# Mutating a minibinder against a Nitrospira DUF5666 protein

The target was a DUF5666 domain-containing protein from Nitrospira.

Target sequence: MGPSQAAVRLTWWIARSLLVPALLLNPADAAEPERVSIQTLLSPQATSYQQHLVTLEGGTSALQTIQPIVGSYSLRSKPCLLYGRASFVLEDETGSLPVVVMGSCNPDAPEALPKDGGRVRVTGVVQVLKSEAPRDVRVQATAIQILDSH

Starting binder sequence: SVNLVVLIMKFAQPDPSQEDQEDAAFAFSLYKSIVEGADDEDEDPEEQLEQMEALLELMEKLKSKSSPSDQKDFQEHIDNFQRYMREFRARQ

Structure prediction before any mutation:
Amino acid sequence: MGPSQAAVRLTWWIARSLLVPALLLNPADAAEPERVSIQTLLSPQATSYQQHLVTLEGGTSALQTIQPIVGSYSLRSKPCLLYGRASFVLEDETGSLPVVVMGSCNPDAPEALPKDGGRVRVTGVVQVLKSEAPRDVRVQATAIQILDSH
Amino acid sequence: SVNLVVLIMKFAQPDPSQEDQEDAAFAFSLYKSIVEGADDEDEDPEEQLEQMEALLELMEKLKSKSSPSDQKDFQEHIDNFQRYMREFRARQ
């Protein structure tokens, strides 16, 4: 029998930055990603963020969902379908950039996708595909937090 | 040291092979499932361990395809994750 439900819930809230205790032996994994602006990622400074985990906010538009594909892996003889594959545009007053969502084996993954017009906070890895103007920069999302619907 | 998600996402770029992109997506999916399920008492611990073993296998596969510098970072994460799994088994 585990600890009481109240004690488990309290540790859950406190441990949000400690989601996987063994991985917290590496402090870099516990650090909050740097918050950046869309303007920064559209500027020459984008190259300094290549392959860095960042957080940014904006409005969403042009959501395109992609059919699940069968992954090359399975657990217990069940094939992994990659649900929730998508792309959308994240925009604010300074510009816009594409966000890519690579999908997962969780069939509920599409429910986490933003709806057009909503505001979101995206955490993801910056991918600079072309560093010279016109720059080609996108964010490979690892988490999407819905902030607001208008 | 480099964040594990960043190491995995290097394989999610347009130019890696389709196999690498799928391995990265699967590895990230397992990582999220393990992290999000860590405090859920209703999760089956045998299923959680199976997911952890699958993630370790993928981390080793992706490590073998990584640069020498990234291999050192991958190995640090593998070692830490194996420690986490030992602690997880001890709590069961």

All structures and binding outcomes described here were computed, and none was measured.

## 1. N3→K, Q13→L and S29→I

In the starting binder, the first template, loop residue N3 grazed target A28, D29 and L53, while Q13 hydrogen-bonded to target Q51. S29, in helix 2, lay against target S104 and hydrogen-bonded to the C105 backbone.

Predicted affinity was much lower, and the variant could not be placed reliably on the target. Leucine and isoleucine cannot make side-chain hydrogen bonds, a plausible cause, although no mutation was isolated.

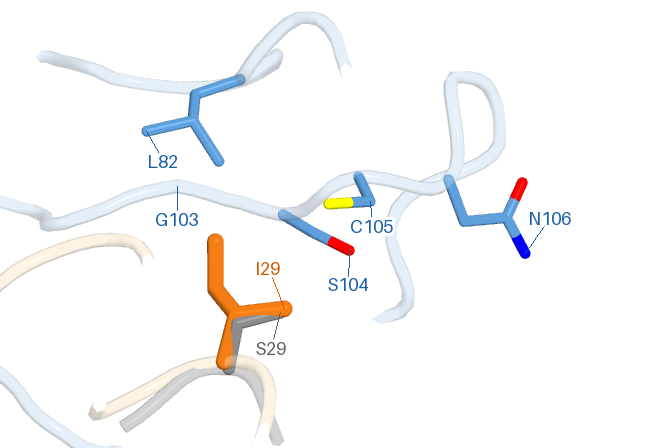
Binder S29→I, with the old side chain gray, the new one orange, and target residues including S104 and C105 blue. Throughout, dashed lines are the polar contacts of just the one model drawn; the description keeps to bonds found in a majority of the models.

## 2. P14→L, E50→L and E76→S

Binder loop residue P14 rested on target L129 and R138. E50, in helix 3, formed a salt bridge with target R76, and E76, in helix 4, brushed target N26.

The combination was predicted to be damaging. Both leucines made only glancing contact and S76 made none that lasted, though the binder's A12 backbone gained a hydrogen bond to target Q140. Losing the charge pair and proline's rigidity probably outweighed that gain.

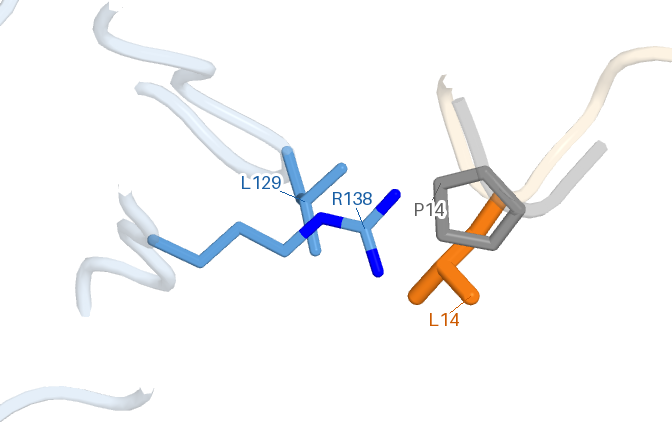
Binder P14→L beside target L129 and R138.

## 3. V6→R, K32→F and E50→K

The binder's V6, in helix 1, contacted target Q51. K32, in helix 2, skimmed target T142, and E50 paired with target R76.

This variant had far lower predicted affinity and no dependable binding position. Lysine at position 50 may have repelled target R76, and arginine may have been too bulky to replace valine.

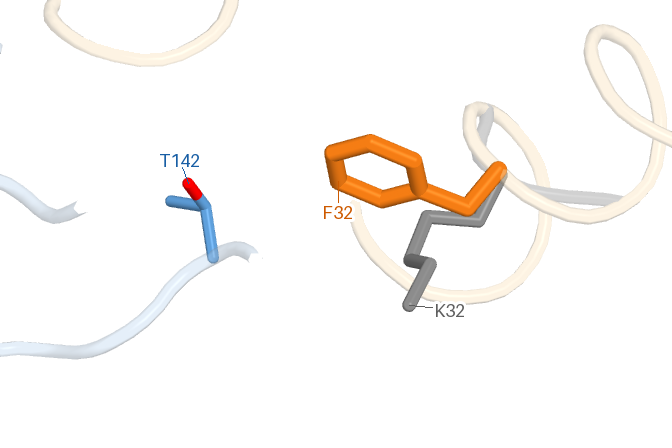
Binder K32→F near target T142, with the variant laid onto the template's pose.

## 4. A24→L and Y31→M

Both positions lay in binder helix 2, where A24 lightly touched target M102 and Y31 had no consistent target partner.

The pair was predicted to be severely damaging, leaving the complex's arrangement uncertain. The sparse original contacts did not explain this; the binder's own packing may have suffered.

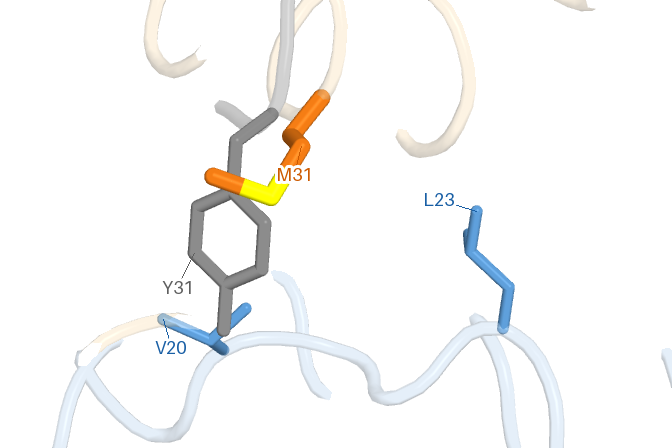
Binder Y31→M with target V20 and L23.

## 5. K10→R, E76→L and Y84→G

Binder K10, in helix 1, leaned on target Q51. In helix 4, E76 brushed target N26 and Y84 lay against target V20.

Predicted affinity was lower. R10 kept its contact, but L76 and G84 had no stable partners. The binder shifted, bringing A38 onto target V20 and taking P14 off target L129 and R138. Glycine removed an aromatic surface and tends to weaken helices, which may have contributed.

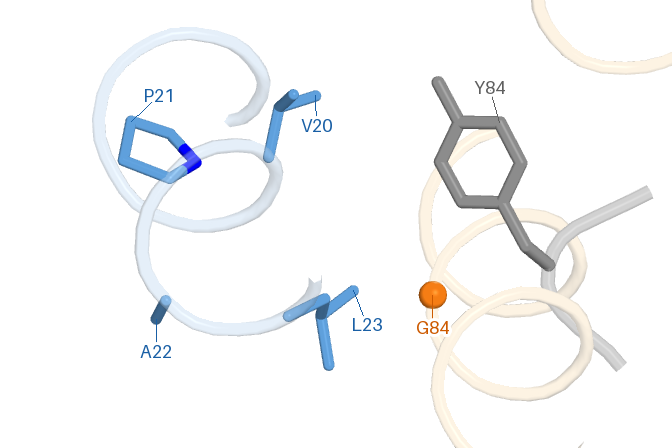
Binder Y84→G near target V20, P21, A22 and L23.

## 6. F26→Y and A38→E

In binder helix 2, F26 sat among target Y73, L75, C80 and C105, whereas A38 made no persistent contact.

These mutations were predicted to be damaging. Y26 hydrogen-bonded to the target's K78 backbone and retained C80 and C105, but lost Y73 and L75. Binder E38 reached target R16. The new hydrogen bond perhaps failed to repay the lost hydrophobic contact, though E38 could also have been responsible.

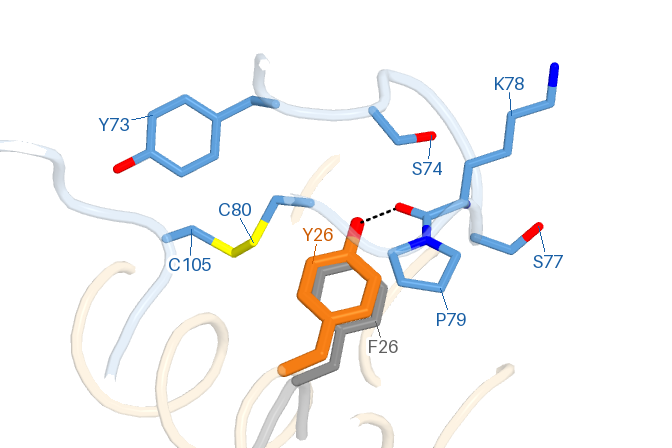
Binder F26→Y among target residues including Y73, K78, C80 and C105.

## 7. L30→F, D39→E and E41→P

Binder L30, in helix 2, only just reached target L75. Neither D39, in the same helix, nor loop residue E41 engaged the target steadily.

The set was predicted to be advantageous, and this variant became the template. F30 nestled against target Y73, L75 and C80. E39 contacted target R16, also hydrogen-bonding to it through its own backbone, and P41 met target W12. Elsewhere, binder Q51 and A54 gained target L75 and Y73, respectively, while binder A25 lost target L82. The ring likely covered more of the hydrophobic patch beside binder F26, but its contribution was not isolated.

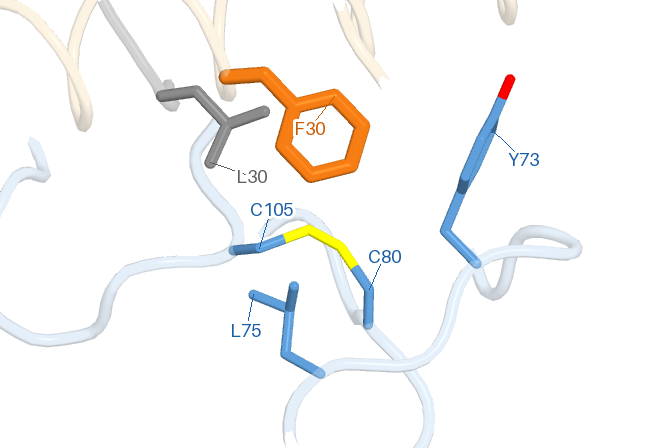
Binder L30→F with target Y73, L75, C80 and C105.

## 8. N3→D and F26→Y

In the new template, binder N3 grazed target L53, and F26 contacted target G71, Y73, C80, L82 and C105.

The pair was predicted to be tolerated, with affinity essentially unchanged, and was not carried forward. Y26 kept those contacts and hydrogen-bonded to the target's G71 and C80 backbones. D3 hydrogen-bonded to target N26 but approached the like-charged D29, and the binder's A12 backbone lost its bond to target Q127. Gains and penalties may have cancelled.

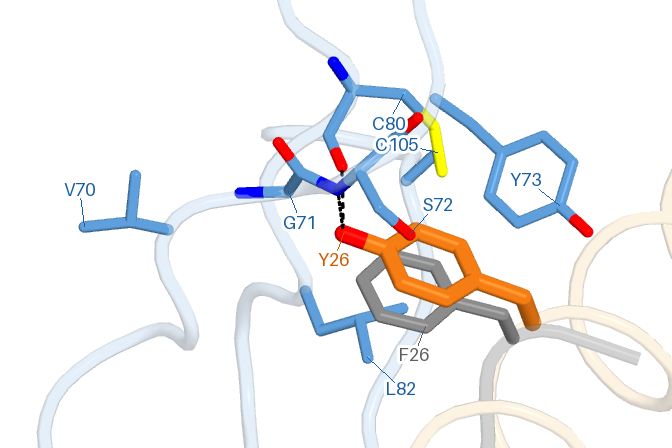
Binder F26→Y with target residues including G71, Y73, C80 and L82.

## 9. D15→G and S66→A

Binder D15 and S66 occupied loops, without lasting target contacts.

Predicted affinity was higher, so both mutations joined the template. Neither new residue engaged the target, and binder S1, V5 and Q13 lost interactions with target N26, T142 and Q127, respectively. The contacts therefore did not explain the gain. Glycine's flexibility might have helped the loop around binder A12 settle.

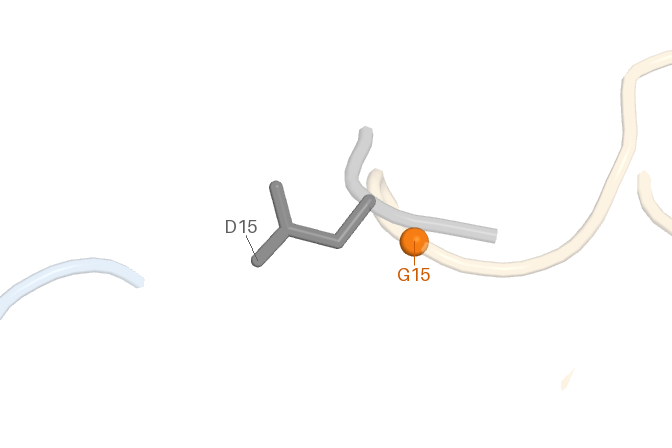
Binder D15→G, with no target residue close enough to draw.

## 10. F28→L, E39→R and R91→H

Binder F28, in helix 2, lay across target M102 and T142. E39 had no regular partner in this template, nor did R91 in helix 4.

Together the mutations were predicted to be strongly damaging. L28 retained target M102 but lost T142, R39 grazed target W13, and H91 met target W12. Gains elsewhere, including a salt bridge from binder K32 to target E111, did not compensate. Leucine may have been too small, although the charge reversal at position 39 was another possible cause.

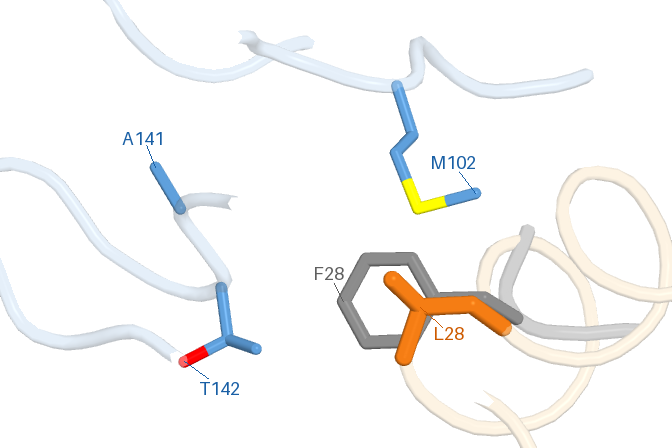
Binder F28→L beside target M102, A141 and T142.

## 11. P14→K and F26→L

The binder's P14 rested on target L129, while F26 was surrounded by target I69, V70, G71, Y73, C80 and L82.

Predicted affinity came out far lower. K14 found no stable partner, and L26 kept only target Y73 and C80. The binder moved, gaining contacts with target R16, V20 and E111 but losing its backbone hydrogen bonds to target Q127 and R138. The proline and the aromatic ring probably helped hold it in register.

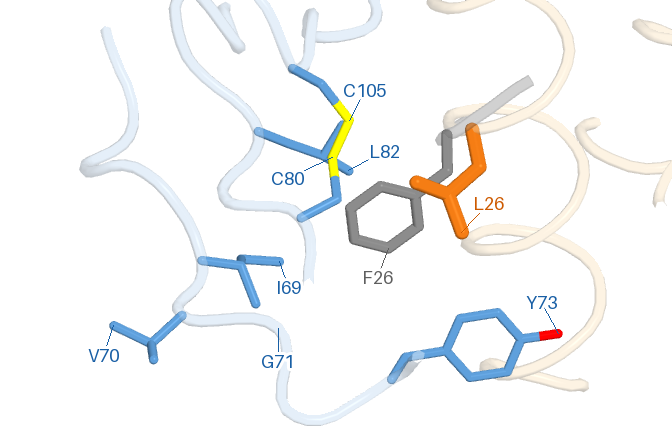
Binder F26→L among target residues including I69, Y73, C80 and L82.

## 12. A12→E and F81→W

Binder loop residue A12 touched target M102, and its backbone hydrogen-bonded to target Q127, R138 and Q140. F81, in helix 4, lay outside the interface.

The prediction was for much lower affinity, and no trustworthy docking emerged. A charge beside the target's hydrophobic M102 may have disrupted the loop, or the larger tryptophan may have disturbed the binder's fold.

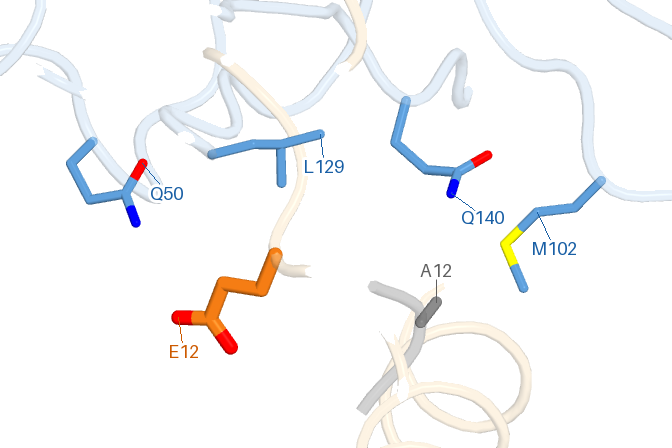
Binder A12→E near target Q50, M102, L129 and Q140, with the variant laid onto the template's pose.

## 13. A12→Y and E50→V

Binder A12 again began against target M102, with its backbone bonds intact. E50 lay along target L75 and R76 and hydrogen-bonded to the R76 backbone.

This pairing was predicted to be damaging. Y12 contacted target M102 and Q140 and hydrogen-bonded to R85, but kept only its backbone bond to Q127. V50 merely skimmed target S74 and L75, and binder F30 lost L75, although binder E47 formed a salt bridge with target R76. Tyrosine possibly crowded the loop, while valine lacked glutamate's reach and polarity.

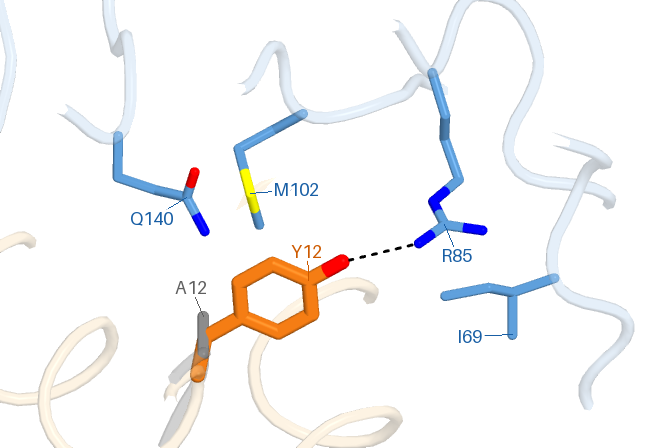
Binder A12→Y with target I69, R85, M102 and Q140.

## 14. V5→A and V6→Q

In binder helix 1, V5 had marginal contact with target T142, and V6 sat against target Q51.

Predicted affinity was lower than the template's. A5 still grazed target T142, while Q6 hydrogen-bonded to the target's Q51 backbone and contacted L53. These contacts gave no clear explanation; stripping water from glutamine may have cost more than its bond returned.

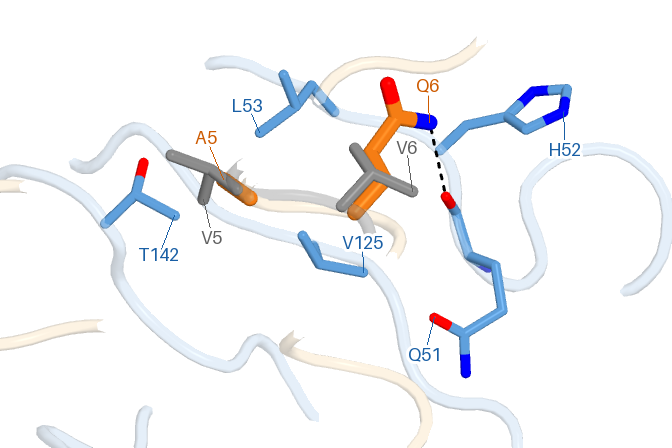
Binder V6→Q and V5→A near target residues including Q51, L53 and T142.

## 15. M9→L and A25→Q

Binder M9, in helix 1, fitted against target M102, V125 and Q140, with its backbone hydrogen-bonded to Q127. A25, in helix 2, brushed target L82 and M102.

The mutations were predicted to be damaging. L9 kept only target M102 and V125, and Q25 hydrogen-bonded to target R85. Binder A12 lost target M102 and Q140, and binder N3 lost its bond to target D29. Branched leucine perhaps fitted less well than flexible methionine, or glutamine crowded the site.

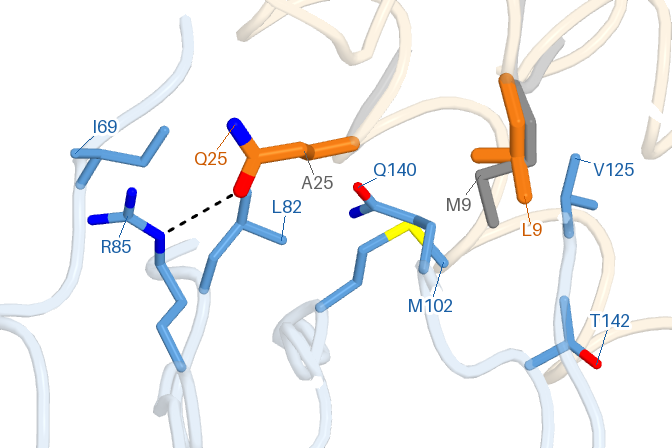
Binder M9→L and A25→Q with target residues including R85, M102, V125 and Q140.

## What the predictions favored

The best design was variant 9, carrying D15→G, L30→F, D39→E, E41→P and S66→A. Its predicted affinity was far higher than the starting binder's, and its interface was modelled with confidence.

Final binder sequence: SVNLVVLIMKFAQPGPSQEDQEDAAFAFSFYKSIVEGAEDPDEDPEEQLEQMEALLELMEKLKSKASPSDQKDFQEHIDNFQRYMREFRARQ

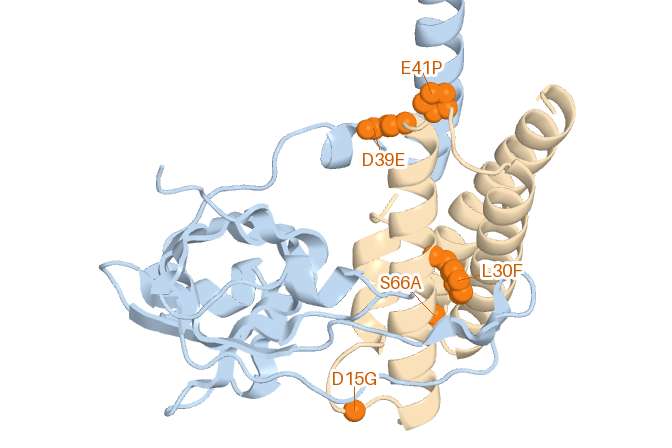
The whole final complex, with the target pale blue, the binder pale orange, and side chains differing from the start as orange spheres.

The predictions favored aromatic rings at binder positions 26 and 30, against the target patch around Y73 and C80, and at position 28, across target M102 and T142. Tyrosine at 26 appeared in both a tolerated and a damaging variant.

Along the target strands bearing Q127, R138 and Q140, they favored the binder's flexible M9, small A12 and rigid P14, with backbone hydrogen bonds preserved. Elsewhere, they favored compact binder V6 against target Q51, small polar S29 at the target's C105 backbone, and acidic D44, E46 and E50 around target R76.

Because mutations always came in groups, the warnings remained inferences. The predictions argued against shrinking the rings at binder positions 26 and 28, enlarging A12, replacing P14 or S29, and making position 50 hydrophobic or positive. An added hydrogen bond did not, by itself, promise higher predicted affinity.